Substitutions in a nanobody designed against a Xanthobacter RelE/ParE family toxin

The target was a type II toxin-antitoxin system RelE/ParE family toxin from Xanthobacter, possibly a single domain of it.

Target sequence: MSFRLRATARRNIETIDAYLRAESPAAAVRTASRFLSTFERLSLFPYSGEPSSRPGVRVTAVPGTRYIVTYRVLPTRDVEVIAVIHSAQNRKT

Starting nanobody (VHH), numbered sequentially along the chain: QVQLVESGGALVQPGGSLRLSCAASGFLVIFMNVRWYRQAPGKEREWVAGMRTARRYTSYEDSVKGRFTISRDDARNTVYLQMNSLKPEDTAVYYCNVEDDENYWGQGTQVTVSS

Folding the sequences together gives this model.
């Protein structure tokens, strides 16, 4: 089982990385590593995130950050990462 | 707007060392499977080394194992190929590659191993 990033999630991550890298490349690297660790956990445990209000869409926090991941489990049992957003933006889960 | 730019190719003597760089923009290498290929004159492009994002697994073509090392610098969003104990048969244009929905390639960097 593996993960892949939807275009929106890729853009979210790139925006976050650019913002953090302007302040600290080390902080940007740490945050990207936490995203990767979360995606790897989801690839091993696809149902470890919580169900959301949207059918088939799950959510999970990224430990050590203020970000959450929205994702779905594909018919192949692979994980598709839909978005990476700041926890303050998660208003209707 | 994914871009890959290889650099570091040079003329070196047999037994020498060289480090190639692949600078990426438009995506983060930490999330991608990155590969090095090479193409000698008159031959098909062939796989040399790869780095999978998950578990940072690396793999090498048999003829380069123990001599070549793929690595990355996430702060610079750059992938490297360290080439040691170079042989004339390593002479080629070296390309980095990222496979996503499509294959993305750099323009290549020439490595020449000659006396």
């Amino acid at each position: 089982m593996s993960f892949r990033l939807r275009a929106t999630a890729r853009r979210n991550i790139e925006t976050i990385d650019a913002y953090l890298r302007a302040e600290s490349p080390a902080a940007a690297v740490r945050t990207a590593s936490r995203f990767l660790s979360t995606f790897e956990r989801l690839s091993l445990f696809p149902y470890s995130g919580e169900p959301s209000s949207r059918p088939g869409v799950r959510v999970t926090a990224v430990p050590g950050t203020r970000y959450i991941v929205t994702y779905r489990v594909l018919p192949t049992r692979d994980v598709e990462v839909i978005a990476v957003i700041h926890s303050a933006q998660n208003r209707k889960t | 707007q994914v871009q890959l730019v290889e650099s570091g190719g040079a003329l070196v003597q047999p037994g020498g060392s060289l480090r190639l760089s692949c600078a990426a923009s438009g995506f983060l290498v930490i999330f991608m499977n990155v590969r090095w290929y090479r193409q000698a004159p008159g031959k098909e492009r062939e796989w040399v080394a790869g780095m999978r994002t998950a578990r940072r697994y690396t793999s090498y073509e048999d003829s380069v194992k123990g001599r070549f090392t793929i690595s990355r610098d996430d702060a610079r969003n750059t992938v490297y190929l360290q080439m040691n104990s170079l042989k004339p048969e390593d002479t080629a244009v070296y390309y980095c590659n990222v496979e996503d929905d499509e294959n993305y390639w750099g323009q290549g960097t020439q490595v020449t191993v000659s006396s």

All structures and effects on binding described here were computed, and none was measured.

The first trial tested D100G in the nanobody's CDR3. The starting design had no reliable binding pose, so Asp100 had no assignable partner on the target. The substitution was predicted to be neutral and was not kept. The pose remained uncertain after removal of the acidic side chain.

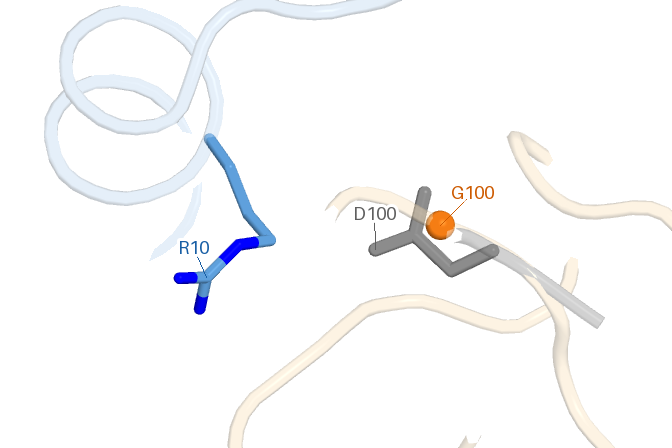
Close-up of D100G near target Arg10, with the old side chain in gray, the new one in orange and target residues in blue. Dashes in these pictures mark polar contacts in a single prediction; the discussion ignores those that don't recur across predictions.

Trial 2 introduced F27M in CDR1, where the contacts of Phe27 were likewise unknown. The variant scored about level with the starting design, which was retained. Exchanging an aromatic ring for a flexible hydrophobic chain did not settle the nanobody on the target.

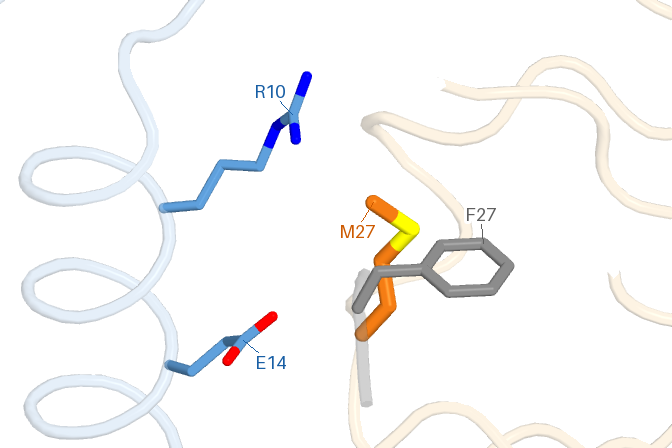
Close-up of F27M with target Arg10 and Glu14.

In trial 3, I30L replaced Ile30, another CDR1 residue without defined contacts, with its isomer. No appreciable change was predicted, and isoleucine stayed. The substitution preserved size and hydrophobicity, and the complex was still poorly defined.

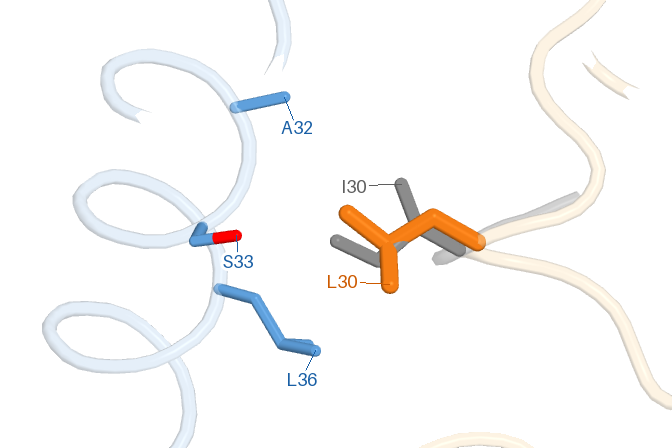
Close-up of I30L with target Ala32, Ser33 and Leu36.

Trial 4 made L28N in the same loop, at a leucine that could not be placed against the target. This variant scored below the starting design. Asparagine is similar in size to leucine but polar, so lost hydrophobic surface may have mattered, although no dependable pose was available to confirm it.

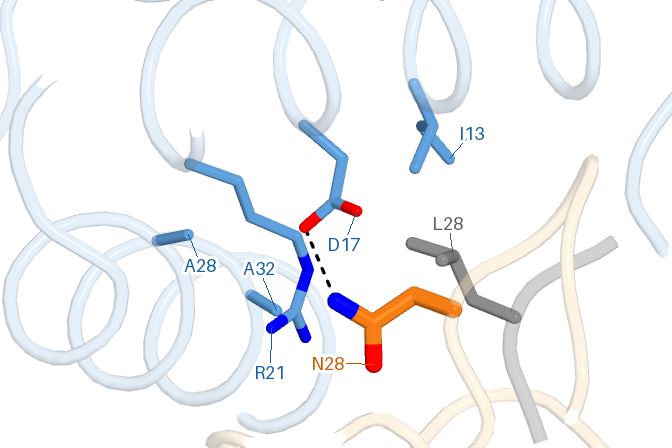
Close-up of L28N with target Ile13, Asp17, Arg21, Ala28 and Ala32.

Trial 5 returned to Ile30, its partners still undetermined, with I30N. The substitution was predicted to be deleterious. Again no clear pose emerged, but the contrast with leucine tentatively suggested that the position preferred a nonpolar side chain.

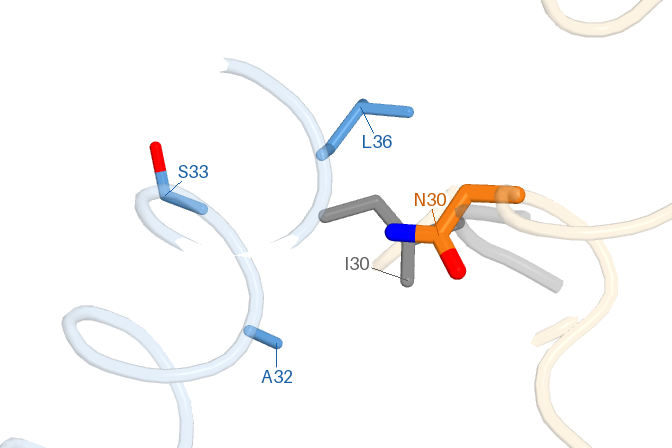
Close-up of I30N with target Ala32, Ser33 and Leu36.

In trial 6, F31V shortened Phe31 of CDR1, which also lacked assignable contacts. The starting design scored above this variant and was kept. With both complexes uncertain, the decline could not be traced to any interaction.

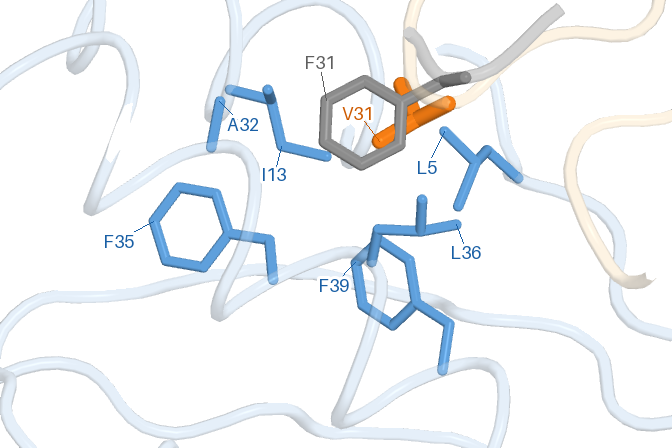
Close-up of F31V with target Leu5, Ile13, Ala32, Phe35, Leu36 and Phe39.

Trial 7 removed the same side chain entirely through F31G. The prediction was essentially unchanged from the starting design, and phenylalanine was retained. The pose stayed unresolved. Because glycine was tolerated where valine was not, side-chain size alone could not explain the two results.

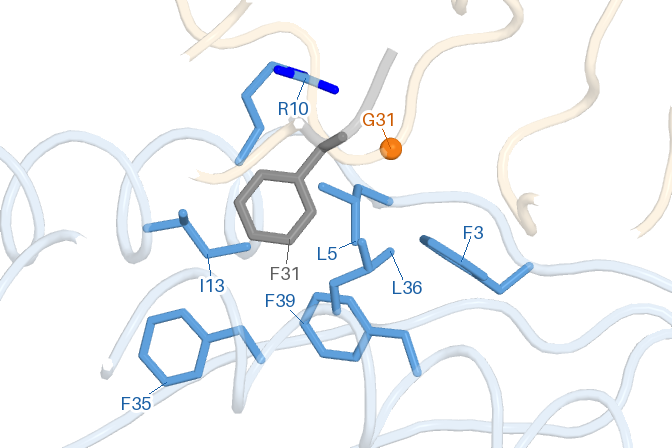
Close-up of F31G with target Phe3, Leu5, Arg10, Ile13, Phe35, Leu36 and Phe39.

Trial 8 tested T53P in CDR2, where Thr53 had no established contacts. The substitution was predicted to be beneficial, and the variant became the best design so far. A defined pose now appeared, with Pro53 resting against target Phe3, in a strand, and Leu36, in a helix. The nonpolar proline ring probably suited these hydrophobic residues, and its restricted backbone may also have steadied the loop.

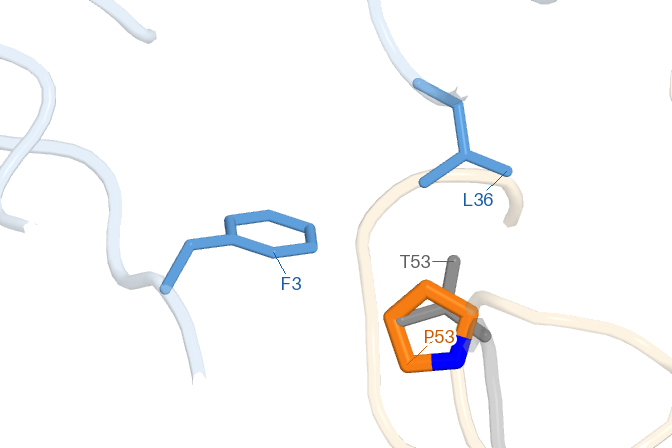
Close-up of T53P with target Phe3 and Leu36.

Trial 9 added D100Y to the Pro53 design, in which Asp100 formed a salt bridge with target Arg10. The variant scored above the best design so far and replaced it. Tyr100 packed against Arg10 and hydrogen-bonded to target Glu14, one helical turn away. An aromatic ring can lie along an arginine side chain while its hydroxyl reaches a carboxylate, and this combination apparently outweighed an ion pair.

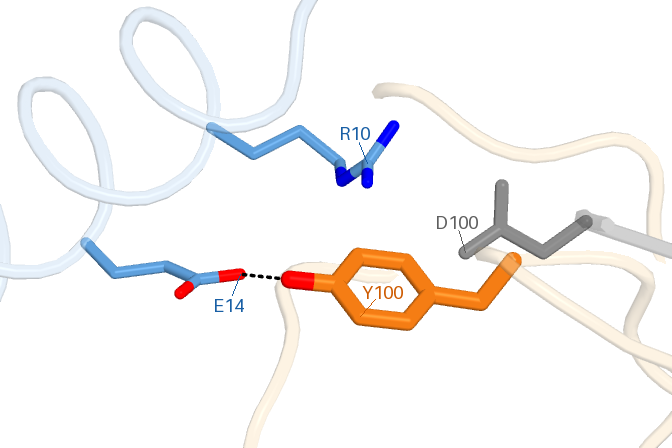
Close-up of D100Y with target Arg10 and Glu14.

In trial 10, Y100E put an acid in place of the tyrosine that engaged target Arg10 and Glu14. A deleterious effect was predicted, so Tyr100 stayed. Glu100 formed a salt bridge with Arg10 but did not bond to Glu14. As with aspartate, charge pairing seemed a poorer fit here, perhaps partly because the neighboring Glu14 carries the same charge.

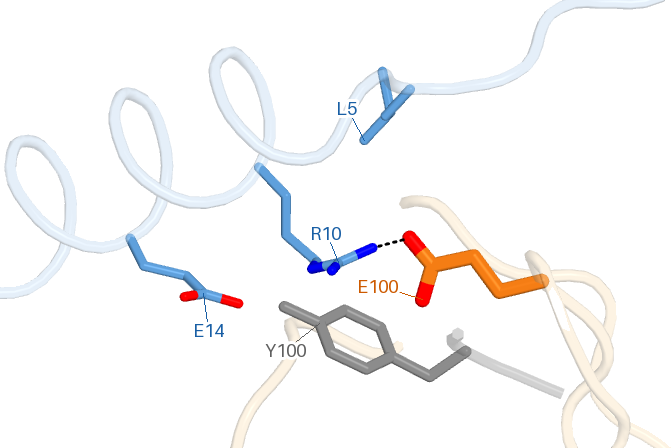
Close-up of Y100E with target Leu5, Arg10 and Glu14.

Trial 11 applied A54G to a CDR2 alanine that only grazed target Glu40. It scored below the best design so far. Gly54 made marginal contact with target Leu36, and the nanobody's Asp101 gained a salt bridge with target Arg10. These contacts did not explain the decline, though glycine may have loosened the loop beside Pro53.

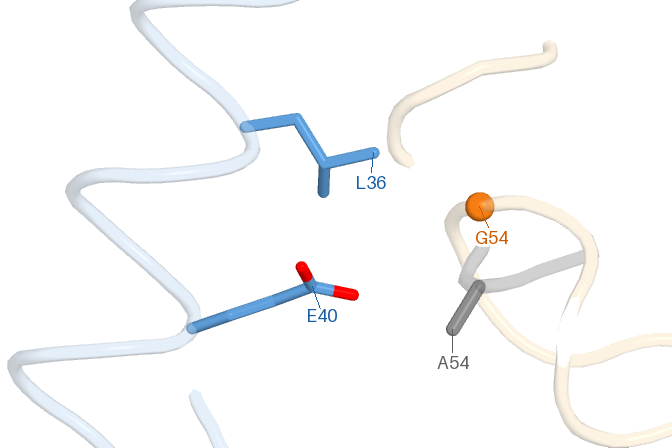
Close-up of A54G with target Leu36 and Glu40.

Trial 12 added a hydroxyl to Phe27 through F27Y. The phenylalanine had made only slight contact with target Glu14. The substitution was predicted to be strongly deleterious. Tyr27 packed against Glu14, while the hydrogen bond between Tyr100 and that glutamate disappeared. The new tyrosine may have competed with CDR3 for the same target residue, although this alone did not account for the size of the drop.

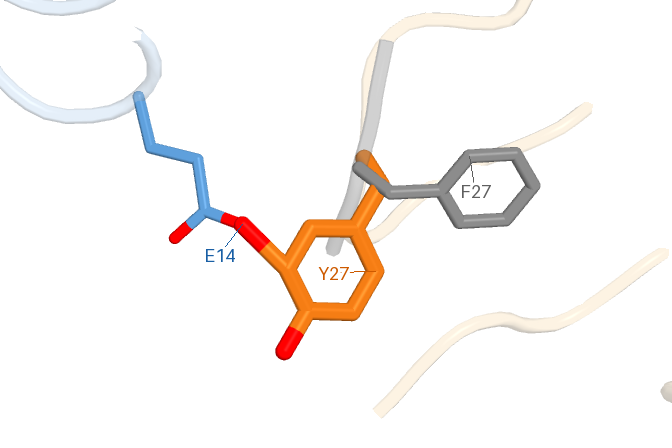
Close-up of F27Y with target Glu14.

In trial 13, Y100G removed the side chain that lay against target Arg10 and bonded to Glu14. The best design so far scored above the variant. Gly100 had no persistent contact with the target, which supported a direct contribution from the tyrosine. Glycine had been neutral in trial 1, but there it replaced aspartate in a design without a defined pose.

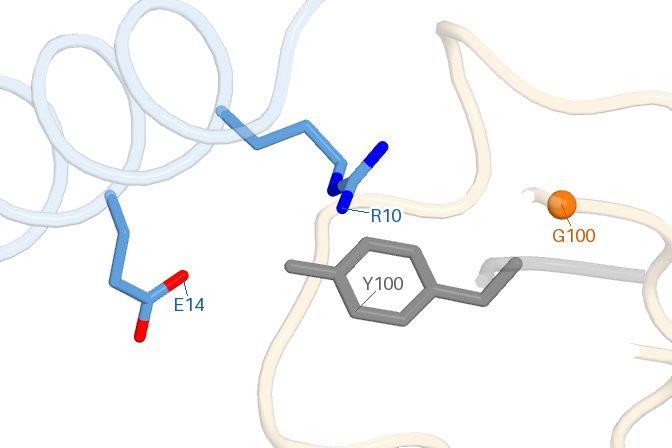
Close-up of Y100G with target Arg10 and Glu14.

Trial 14 introduced P53R at the proline, which in the best design so far packed against target Leu36. The variant scored lower and was discarded. Arg53 lay against target Phe3, and contacts shifted elsewhere. The nanobody's Phe27 now packed on target Leu5, Arg10 and Glu14, whereas Phe31 lost target Leu5 and Tyr100 lost its hydrogen bond to Glu14. A long, charged residue in place of the compact ring probably changed how the whole nanobody was seated.

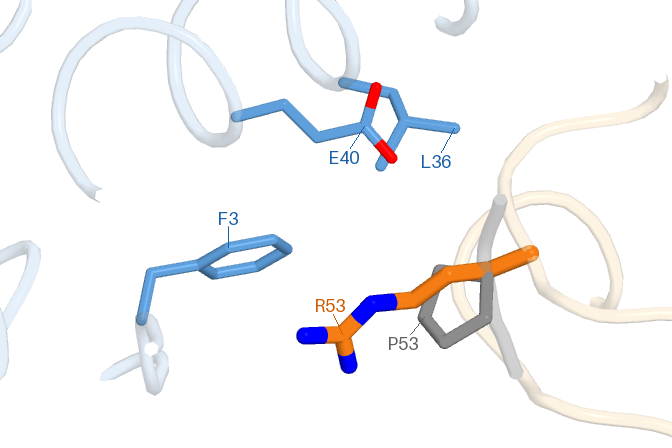
Close-up of P53R with target Phe3, Leu36 and Glu40.

Trial 15 repeated I30L, now with Ile30 nestled against target Ala32 and Leu36. The substitution was predicted to be deleterious in this background. Leu30 touched the same residues, so the contacts offered no explanation. The beta-branched shape of isoleucine may have fitted the helix surface better, a difference that could have gone unseen in trial 3 without a settled pose.

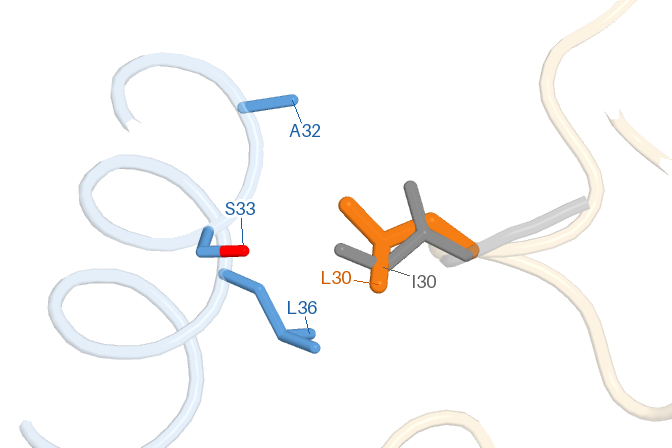
Close-up of I30L with target Ala32, Ser33 and Leu36.

In trial 16, D101W enlarged a CDR3 residue that had only brushed target Arg10. The result fell below the best design so far, and Asp101 was retained. Trp101 packed against Arg10, but Tyr100 no longer hydrogen-bonded to target Glu14. The bulky indole may have displaced the adjacent tyrosine from its preferred position.

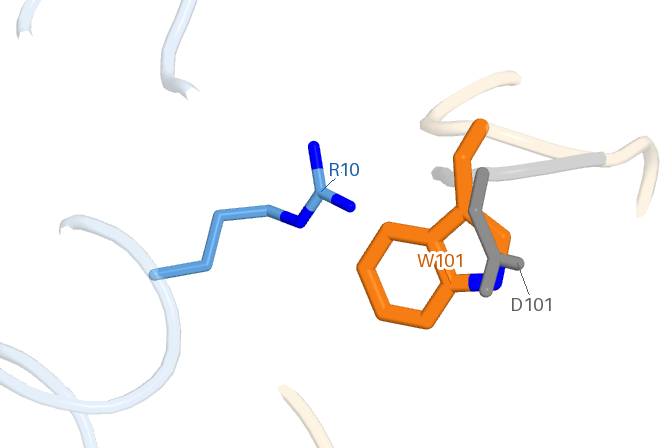
Close-up of D101W with target Arg10.

Trial 17 placed a positive charge at Phe27, in glancing contact with target Glu14, through F27K. The predicted effect was deleterious. Lys27 formed a salt bridge with Glu14, and the Tyr100 hydrogen bond was lost. Both tyrosine and lysine at position 27 thus engaged Glu14, apparently at the expense of CDR3. Methionine had been neutral here, but only before Tyr100 was present.

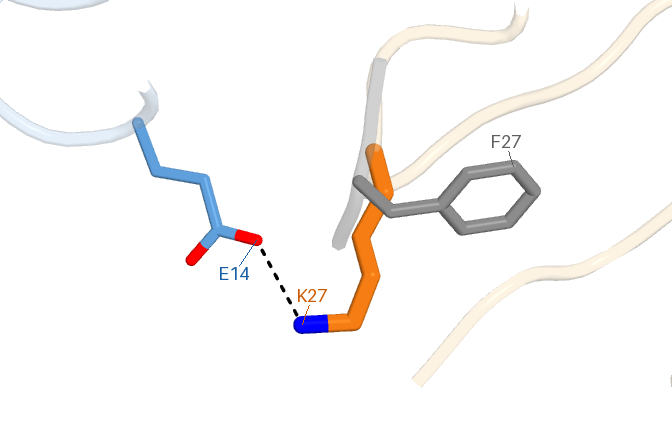
Close-up of F27K with target Glu14.

Trial 18 tested M32F in CDR1, where Met32 made little more than passing contact with target Arg10. The variant scored above the best design so far and was adopted. Phe32 packed against Arg10, and the nanobody's Ala54 gained a backbone hydrogen bond to target Glu40. The flat ring probably offered the arginine a better packing surface than methionine had and, unlike Trp101, left the Tyr100 hydrogen bond intact. The new CDR2 contact suggested a small adjustment of the pose as well.

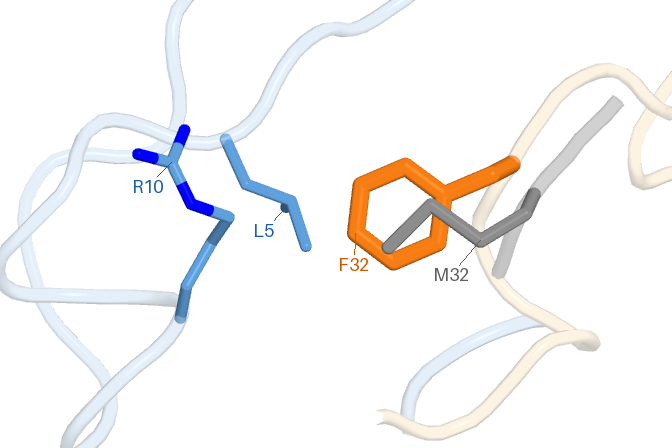
Close-up of M32F with target Leu5 and Arg10.

The best design overall carried T53P, D100Y and M32F. It scored far above the starting design, and its interface was predicted with confidence.

Final sequence: QVQLVESGGALVQPGGSLRLSCAASGFLVIFFNVRWYRQAPGKEREWVAGMRPARRYTSYEDSVKGRFTISRDDARNTVYLQMNSLKPEDTAVYYCNVEYDENYWGQGTQVTVSS

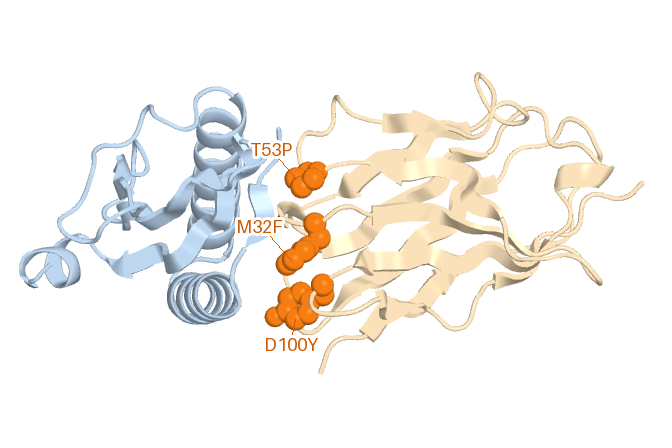
The whole final complex, with the target in pale blue, the nanobody in pale orange and side chains that differ from the start as orange spheres.

The predictions favored a binder that covered the target's hydrophobic surface with nonpolar side chains. In the final model, the nanobody's Phe31 was central, packing against target Leu5, Ile13, Ala32, Phe35, Leu36 and Phe39, although it was never varied once a pose had emerged. Around it, Ile30 lay against target Leu36, Leu28 against Asp17 and Pro53 against Phe3. Isoleucine was preferred at position 30, proline at 53 and, less certainly, leucine at 28. Alanine, whose backbone bonded to target Glu40, was preferred to glycine at 54.

At the charged part of the site, the predictions favored aromatic rings at nanobody positions 32 and 100 against target Arg10, with Tyr100 also hydrogen-bonding to Glu14. They disfavored an acid or glycine at 100, tyrosine or lysine at 27, arginine at 53 and tryptophan at 101. New salt bridges or extra packing gave no predicted benefit whenever the bond between Tyr100 and target Glu14 was lost.